# Nanobody mutations against a bacterial clan AA aspartic protease

The target is a bacterial clan AA aspartic protease.

Target sequence: MGLIYADIELANAKNGSLKSMVVKALVDTGAMTLCIPEHIAIQLQLQEIDKREVTAADERRHVVPYVGPVQIKFANRTCFTGALVIGESVLLGAVPMEDMDLVISPSGQTVTVNPKSPNIPSVVVK

Starting nanobody: DVQLVESGGGLVQPGGSLRLSCAASESFFVFNTMAWYRQGPGEQRELVAVITFQGTPQYADSVKGRFTISRDNAKNMVYLLMSNLRPEDTAVYYCNRLDGGPWGQGTQVTVSS

Folding the sequences together gives this model.
Amino acid sequence: MGLIYADIELANAKNGSLKSMVVKALVDTGAMTLCIPEHIAIQLQLQEIDKREVTAADERRHVVPYVGPVQIKFANRTCFTGALVIGESVLLGAVPMEDMDLVISPSGQTVTVNPKSPNIPSVVVK
Amino acid sequence: DVQLVESGGGLVQPGGSLRLSCAASESFFVFNTMAWYRQGPGEQRELVAVITFQGTPQYADSVKGRFTISRDNAKNMVYLLMSNLRPEDTAVYYCNRLDGGPWGQGTQVTVSS
């Protein structure tokens, strides 16, 4: 399989008593944010905190729920983010990847923590 | 209710090219990661390529550099441009969402001299 996935743990950051979920997320470096299907948002009891207008590649516009706060864990990394409720797959976008300082391995087969900074995420402040 | 129609298959010589098309209903297509799968004789269906709703493609190792997936969200179409075809690419090709749904009839690709 040549697809790039990450096994990530998702939790409702406002309710630590809820059971987290480990999900297989497709890495989508062309997207900015975490995207989750509706059934995951429901299972984690994530609250709609805003709406977002998303534009598909054909410039059609849709309004979708923006839910959160979501805690993401991967290896020794954690971040908090909102998520778009859209589609049928979990997509891991560029923002949480950068926040947790995750990289695609040199072989292009897996996601790892940045090996040049394995203990602490290294992020760019712009 | 048929939500997917694959087309564009045929008989082609090794080294040749084909372009497959998949027409999907809007509700099946919009905001979903779309994929091409294939099933050779006596084999299980295997994933070939995916493309996210934002247009980011990924490929199985066996087809990298030879196949190109694309989508036209205005027409609800997914395409697979296959180049430098090999006999091992002989299969029925199916399109679907990455995480499943009803299967279409597929389109046969046969690579033979």
């Amino acid at each position: 399989m040549g697809l790039i996935y990450a096994d990530i743990e998702l939790a409702n950051a406002k309710n630590g008593s809820l059971k987290s979920m480990v999900v297989k997320a497709l890495v989508d470096t062309g997207a900015m944010t975490l995207c989750i299907p509706e059934h995951i948002a429901i299972q984690l009891q994530l609250q709609e905190i805003d709406k977002r207008e998303v534009t598909a590649a054909d410039e059609r516009r849709h309004v979708v729920p923006y839910v959160g706060p979501v805690q993401i864990k991967f290896a020794n990394r954690t971040c908090f983010t909102g998520a778009l409720v859209i589609g049928e797959s979990v997509l891991l976008g560029a923002v949480p990847m950068e926040d947790m300082d995750l990289v695609i391995s040199p072989s292009g087969q897996t996601v790892t923590v940045n090996p040049k900074s394995p203990n602490i995420p290294s992020v760019v402040v712009k | 209710d048929v939500q997917l129609v694959e087309s564009g298959g045929g008989l082609v010589q090794p080294g040749g090219s084909l372009r497959l098309s998949c027409a999907a209903s809007e509700s099946f297509f919009v905001f979903n990661t779309m994929a091409w799968y294939r099933q050779g004789p006596g084999e299980q269906r295997e994933l070939v390529a995916v493309i996210t709703f934002q247009g980011t493609p990924q490929y199985a190792d066996s087809v990298k550099g030879r196949f190109t997936i694309s989508r036209d969200n205005a027409k609800n179409m997914v395409y697979l441009l296959m180049s430098n075809l090999r006999p091992e690419d002989t299969a029925v090709y199916y399109c679907n969402r990455l995480d499943g749904g009803p299967w279409g009839q597929g389109t046969q690709v046969t690579v033979s001299s």

Every structure and every effect on binding here comes from a computational prediction, and none is measured.

## T52N

Introduced into the starting nanobody, T52N greatly improves predicted affinity. In CDR2, both threonine and asparagine lie against target D28 and hydrogen bond to it, but the surrounding contacts shift. Binder L47, F53 and R71 gain contacts with target Y5, V54 and A57, respectively, while binder Q54, T56 and Q58 lose theirs with target A31, D28 and L3.

Asparagine carries its polar group one bond farther out, which may let the loop settle better while still meeting D28. This mutant becomes the template, the design on which further mutations are made.

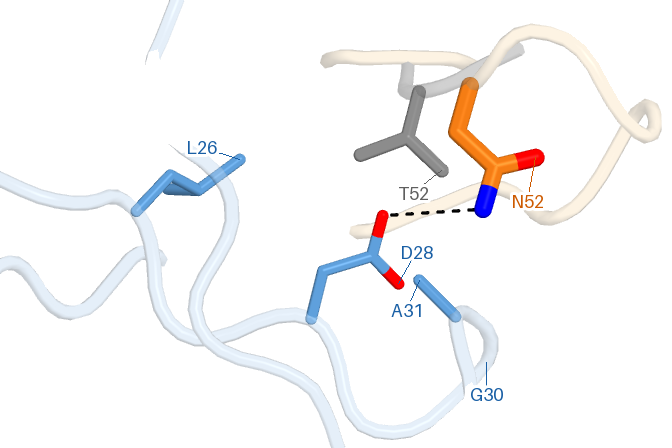
T52N, with the old side chain in gray, the new one in orange, and target L26, D28, G30 and A31 in blue. Here and below, any dashes link polar atoms that lie close in one sampled model; only those that persist from model to model count as bonds in the text.

## N52Q/L98Y

When modeled, N52Q/L98Y appears to impair binding severely. In the template, N52 hydrogen bonds to target D28, and L98 in CDR3 rests on target L26. The mutant has no reliable placement, so its contacts are unknown. Both replacements are larger and could crowd the interface, but their effects cannot be separated. The template is unchanged.

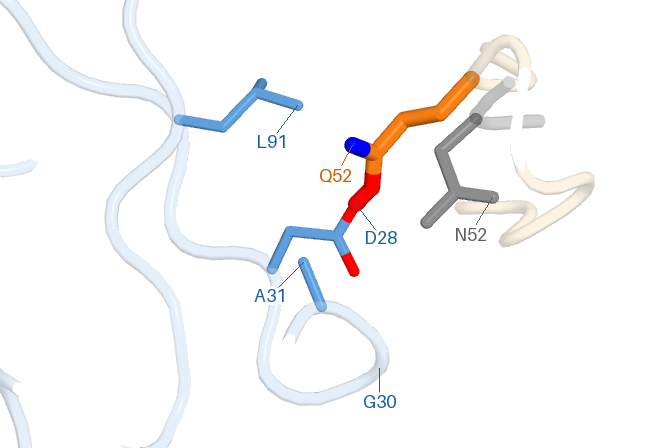
N52Q beside target D28, G30, A31 and L91.

## Q58L

With Q58L, predicted binding moves downward. Q58 in CDR2 hydrogen bonds to the backbone of target V27. A leucine side chain cannot make that bond and leans on target M1 instead. In this setting, a nonpolar contact at the end of the target chain seems a poor exchange for a bond to a strand. The template keeps Q58.

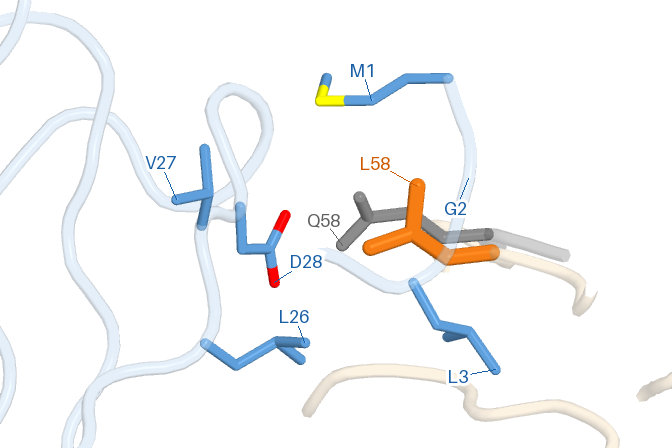
Q58L near target M1, L3, V27 and D28.

## F31T/G55D/Y59W/L98I

F31T/G55D/Y59W/L98I is predicted to be a far looser binder than the template. F31 in CDR1 normally covers target H62, V64 and I86, and binder L98 meets target L26. In CDR2, G55 only grazes target A57, and Y59 brushes the target's N terminus.

The mutant cannot be positioned with confidence. Threonine may be too small for the largely hydrophobic patch, or replacing glycine may strain CDR2, but no single cause is established. None of these mutations is kept.

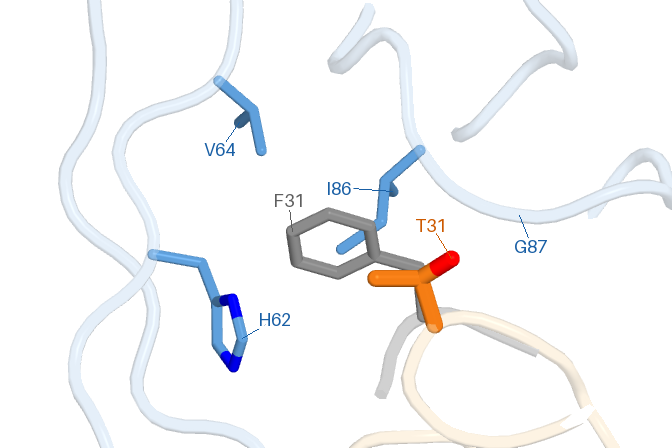
F31T facing target H62, V64, I86 and G87.

## Y59R

Built from the template, the Y59R mutant is computed to bind neither more strongly nor more weakly. Tyrosine and arginine alike make only glancing contact with target M1, G2 and L3. That probably explains why exchanging an aromatic ring for a positive charge matters so little. The template retains Y59.

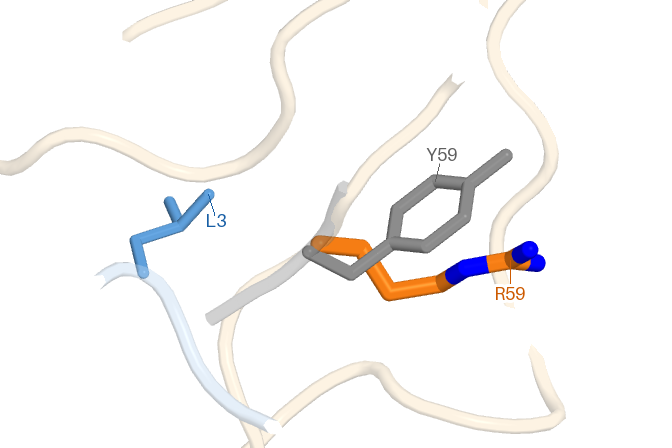
Y59R next to target L3.

## F31L/N32S

For predicted binding, F31L/N32S is beneficial. Binder L31 keeps the contacts with target H62 and I86, although it no longer reaches V64. Binder N32 lay against target E88 and bonded to its backbone, and S32 also hydrogen bonds to that residue.

In CDR3, R97 gains a salt bridge to target E88, and D99 switches its hydrogen bond from target Y5 to S89. Binder F53 loses contact with target L91. The smaller CDR1 side chains may help CDR3 engage the target's E88–S89 loop, though neither can be credited alone. Both enter the template.

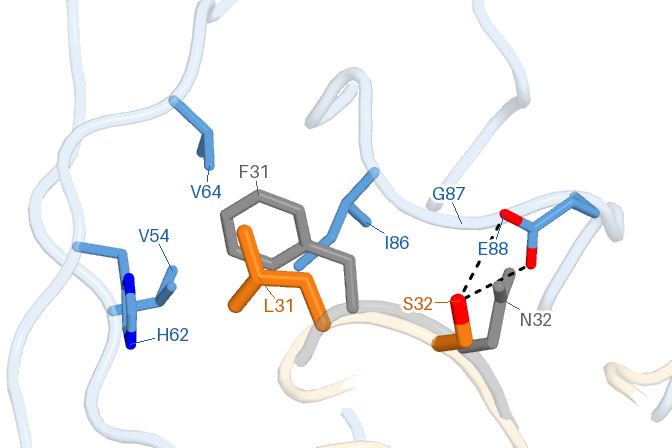
F31L/N32S with target V54, H62, V64, I86 and E88.

## Q54E/D99G

Introducing Q54E/D99G compromises predicted affinity. Binder residue 54, as glutamine or glutamate, only skims target G30, A31 and T55 to A57. Glycine at binder position 99 removes the hydrogen bond to target S89, and the backbone of binder L98 loses its bond to S89 too. The lost bonds suggest a less secure CDR3, although the new charge at 54 could also contribute. The pair is dropped.

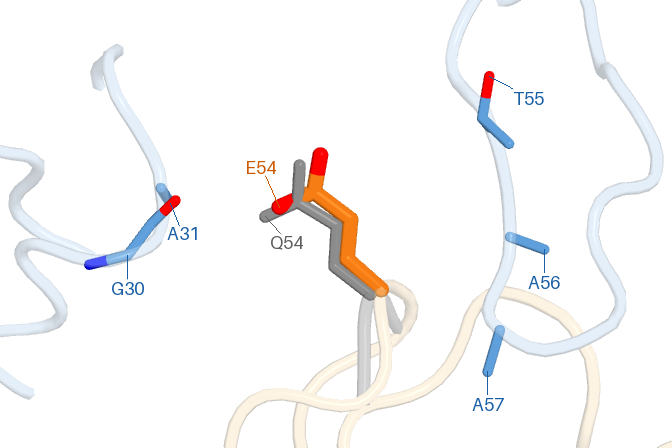
Q54E near target G30, A31, T55, A56 and A57.

## T33I/R97I

In the model, T33I/R97I appears to weaken binding. In CDR1, I33 makes a fuller contact with target L91 than threonine does. In CDR3, I97 still touches target E88 but cannot form arginine's salt bridge, and binder F53 also slips off target V54. The added hydrophobic contact apparently does not make up for these losses. The template stays as it is.

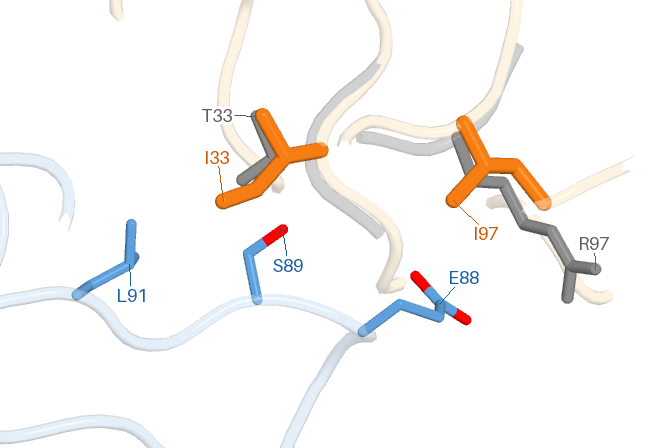
T33I/R97I opposite target E88, S89 and L91.

## F28N/S32K/N52T/D99R

F28N/S32K/N52T/D99R sends predicted binding sharply downward. Binder F28 in CDR1 has no consistent partner, but S32, N52 and D99 hydrogen bond to target E88, D28 and S89, respectively. The mutant thus alters a bonding residue in every CDR and reverses the charge at 99. No dependable bound structure emerges to show which change matters most, and none is carried forward.

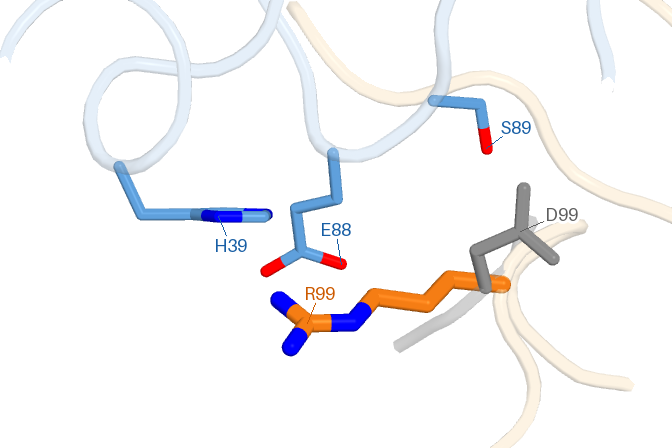
D99R with target H39, E88 and S89.

## N52T

Evaluated alone, N52T yields a much looser predicted binder than the template. Threonine still contacts target D28 and hydrogen bonds to it. Binder Q54, T56 and F53 regain target A31, D28 and L91, respectively, while binder S32, F53 and R71 lose their contacts with target E88, V54 and A57.

This reverses much of the shift seen with T52N and supports the inference that position 52 governs how its neighbors sit. It could also account for much of the preceding mutant's loss. N52 stays.

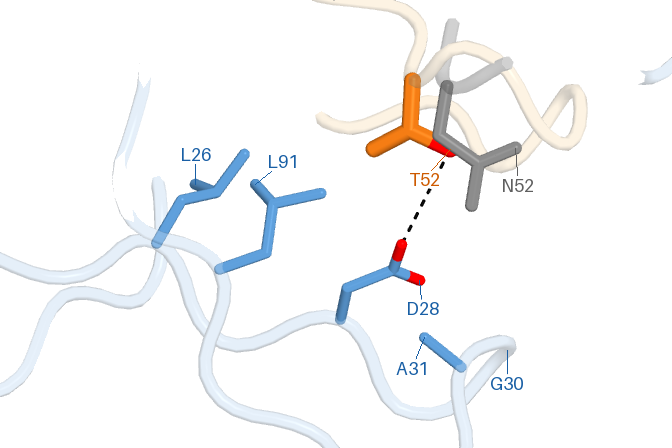
N52T among target L26, D28, G30, A31 and L91.

## T33N/Y59R

Made from the template, the T33N/Y59R mutant is predicted to be the stronger binder. Binder T33 lightly touches target L91, and N33 extends that faint contact to target E88 and S89. Binder residue 59 bonds to target L3 backbone to backbone, whether it is tyrosine or arginine. Elsewhere, binder V50 gains contact with target L26.

Y59R alone is neutral on an earlier template, which hints at a role for N33 or for the combination, but the direct contacts do not explain the gain. Both mutations join the template.

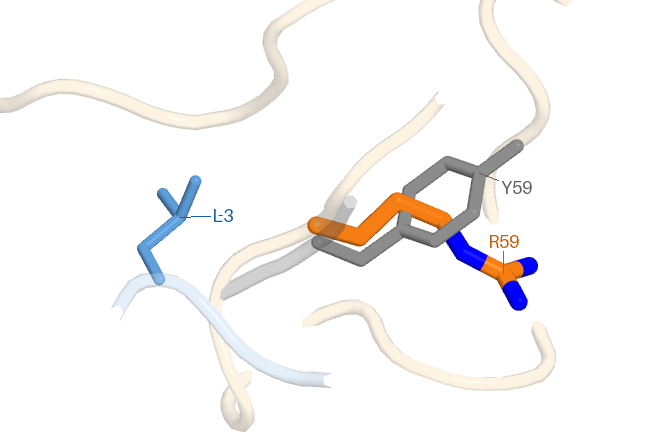
Y59R alongside target L3.

## F28N/S32N/N52D/Q58L

F28N/S32N/N52D/Q58L is computed to benefit binding. Binder residue 28 still has no regular partner, and residue 32 moves from brushing target E88 to brushing G87. Binder L58 again trades the bond to target V27 for contact with M1. Binder D52 gives up the hydrogen bond to target D28 and puts a like charge beside it, while binder Q54 gains a bond to the backbone of target G30.

The contacts explain this poorly, since neighboring carboxylates usually repel and Q58L alone is unfavorable on an earlier template. The new bond may compensate, or one aspartate may be protonated, but the gain belongs to the set as a whole. This mutant becomes the template.

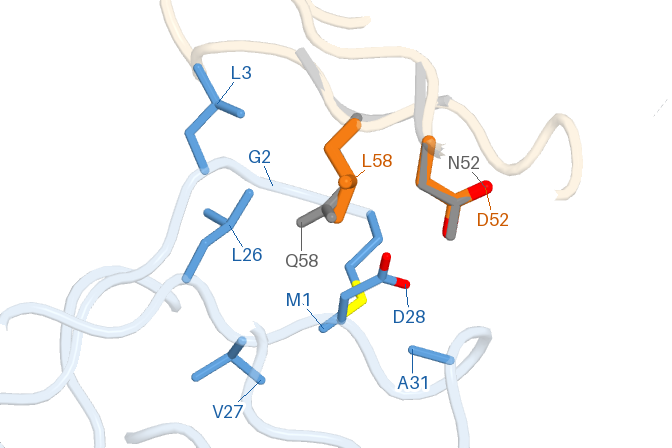
N52D/Q58L with target M1, L3, L26, V27, D28 and A31.

## V50W/L58I/R59I/R97D

Placed in the template, V50W/L58I/R59I/R97D greatly reduces expected affinity. V50 in CDR2 sits against target L3 and L26, whereas tryptophan leaves L3 and spreads over target L26, D28 and L91. Binder residue 58 shifts from target M1 to L3, and I59 lacks the backbone bonds that R59 makes to both. Binder L47 loses target Y5, while L98 gains target L26.

Binder D97 also forfeits the salt bridge and shares the charge of target E88. That reversal and the bulk at 50 are both plausible causes. The template is retained.

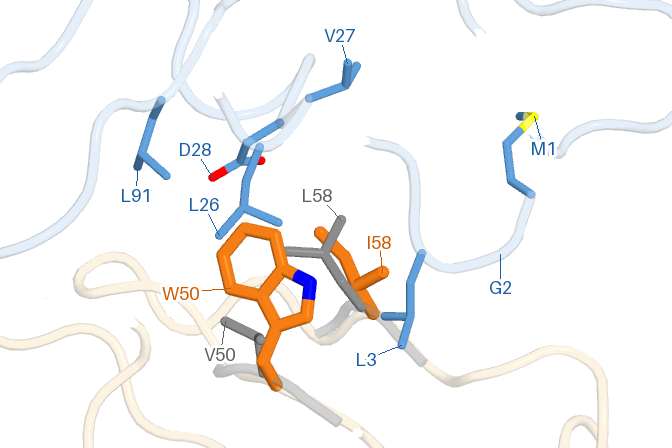
V50W/L58I against target M1, L3, L26, D28 and L91.

## D52E

Modeled by itself, D52E appears to impair binding greatly. Either acid places a negative charge near target D28, so the difference is one methylene group. With glutamate, binder V50 loses target L3 and L26, and binder L58 takes up those contacts. The extra length probably displaces CDR2, a reading consistent with the poor result for the mutant containing Q52. The template keeps D52.

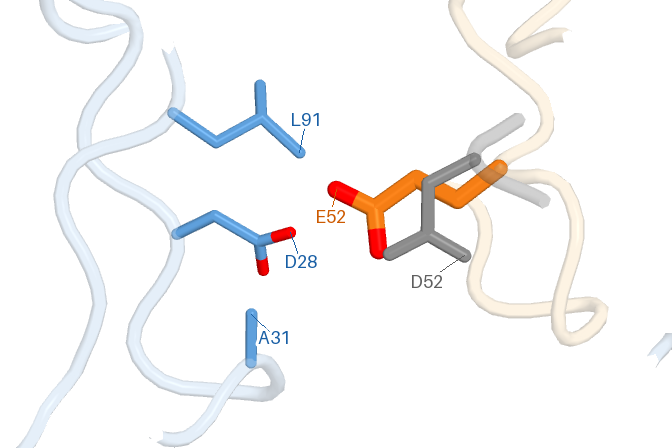
D52E beside target D28, A31 and L91.

## L58K/L98M

For L58K/L98M, the predicted change in binding is downward. Lysine leaves target M1 to lie against L26 and form a salt bridge with D28. Methionine contacts target Y5, giving up leucine's contact and backbone bond with target S89.

Binder N33 gains contacts with target S89 and L91, and binder F53 also reaches L91. However, binder R59, R97 and D99 lose their bonds to target L3, E88 and S89, respectively. The new interactions seem insufficient to offset the disruption, much of it in CDR3. Neither mutation is kept.

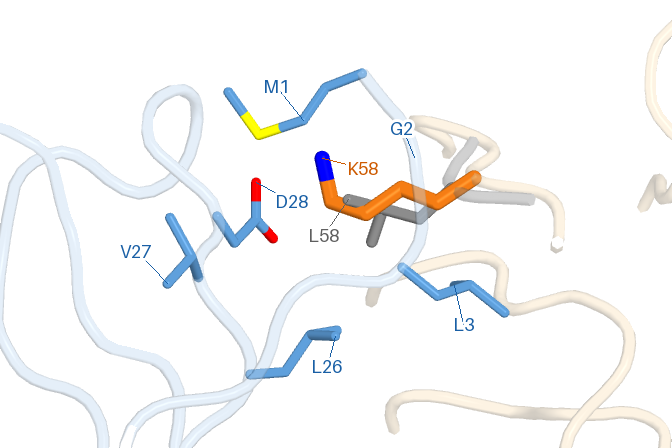
L58K near target M1, L3, L26 and D28.

## Q54K/L58R

Q54K/L58R is expected to bind more loosely than the template. Binder K54 preserves the bond to the backbone of target G30. Binder R58 keeps contact with target M1 and adds a salt bridge to D28, but its neighbor R59 loses a backbone bond to M1. That loss, or the buildup of positive charge in CDR2, may outweigh the new ion pair. The template stands.

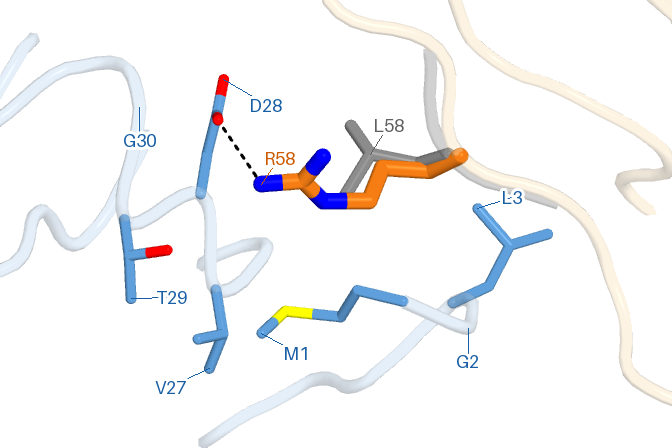
L58R with target M1, V27, D28, T29 and G30.

## V50L/F53L/R59T/D99R

Built on the template, V50L/F53L/R59T/D99R is predicted to be by far the weaker binder. Each mutation changes an engaged residue. Binder V50 contacts target L3 and L26, and F53 in CDR2 covers target V54 and I86 while bonding through its backbone to target A57. Binder R59 pairs with the target's N-terminal backbone, and D99 bonds to target S89.

The mutant's placement is too uncertain to interpret. Altered hydrophobic fit and the charge reversal at 99 could each contribute, and the set is discarded.

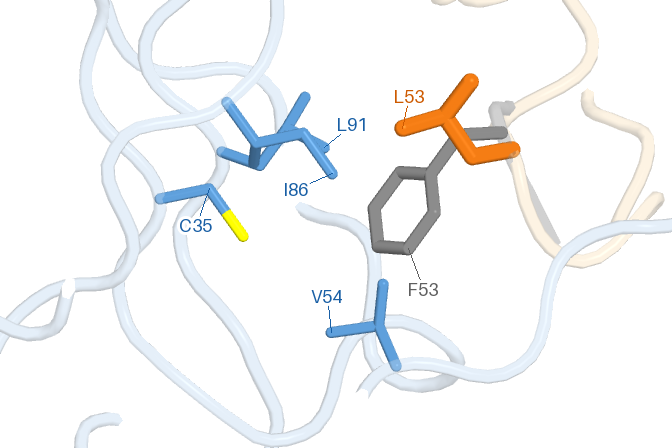
F53L, with the mutant overlaid on the template's pose, near target C35, V54, I86 and L91.

## The resulting design

The best design overall is the template reached with F28N/S32N/N52D/Q58L. Relative to the start it carries F28N/F31L/T33N/T52D/Q58L/Y59R, with position 32 back at asparagine. It is predicted to bind far better than the starting nanobody, and its interface is modeled with confidence.

Final sequence: DVQLVESGGGLVQPGGSLRLSCAASESNFVLNNMAWYRQGPGEQRELVAVIDFQGTPLRADSVKGRFTISRDNAKNMVYLLMSNLRPEDTAVYYCNRLDGGPWGQGTQVTVSS

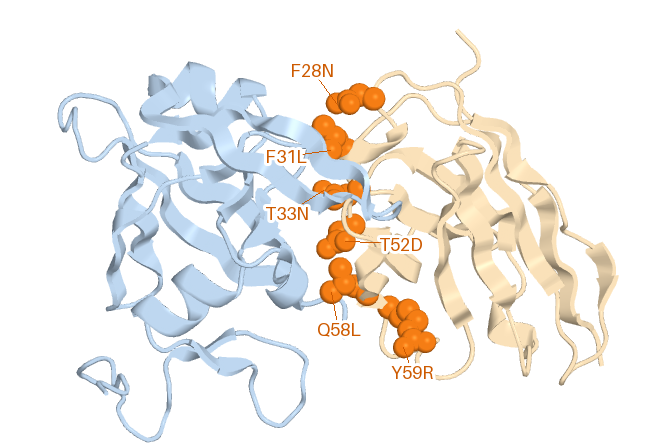
The final complex, with the target in pale blue, the binder in pale orange and side chains that differ from the start as orange spheres.

## What the target wants from a binder

The predictions are clearest at binder position 52, opposite target D28, where they favor a short polar side chain without beta branching. Asparagine does far better than threonine, and aspartate far better than glutamate. Aspartate arrives with other mutations, so it is not shown to be better than asparagine.

The favored designs cover two largely hydrophobic patches. Binder L31 and F53, helped by V30, meet the surface formed by target V54, H62 and I86. Binder L47, V50 and L58 meet target M1, L3, Y5 and L26, although L58 is favored only in combination. Nearby, binder Q54 bonds to the backbone of target G30. Position 59 bonds through its own backbone and accepts tyrosine or arginine.

At the target's E88–S89 loop, the predictions favor binder R97 for its salt bridge and L98 and D99 for their hydrogen bonds, with small polar residues at 32 and 33.

They disfavor lengthening residue 52. On the less direct evidence of combined mutations, they also disfavor enlarging V50, replacing R97, L98 or D99, and placing lysine or arginine at 58, even though either can form a salt bridge with target D28.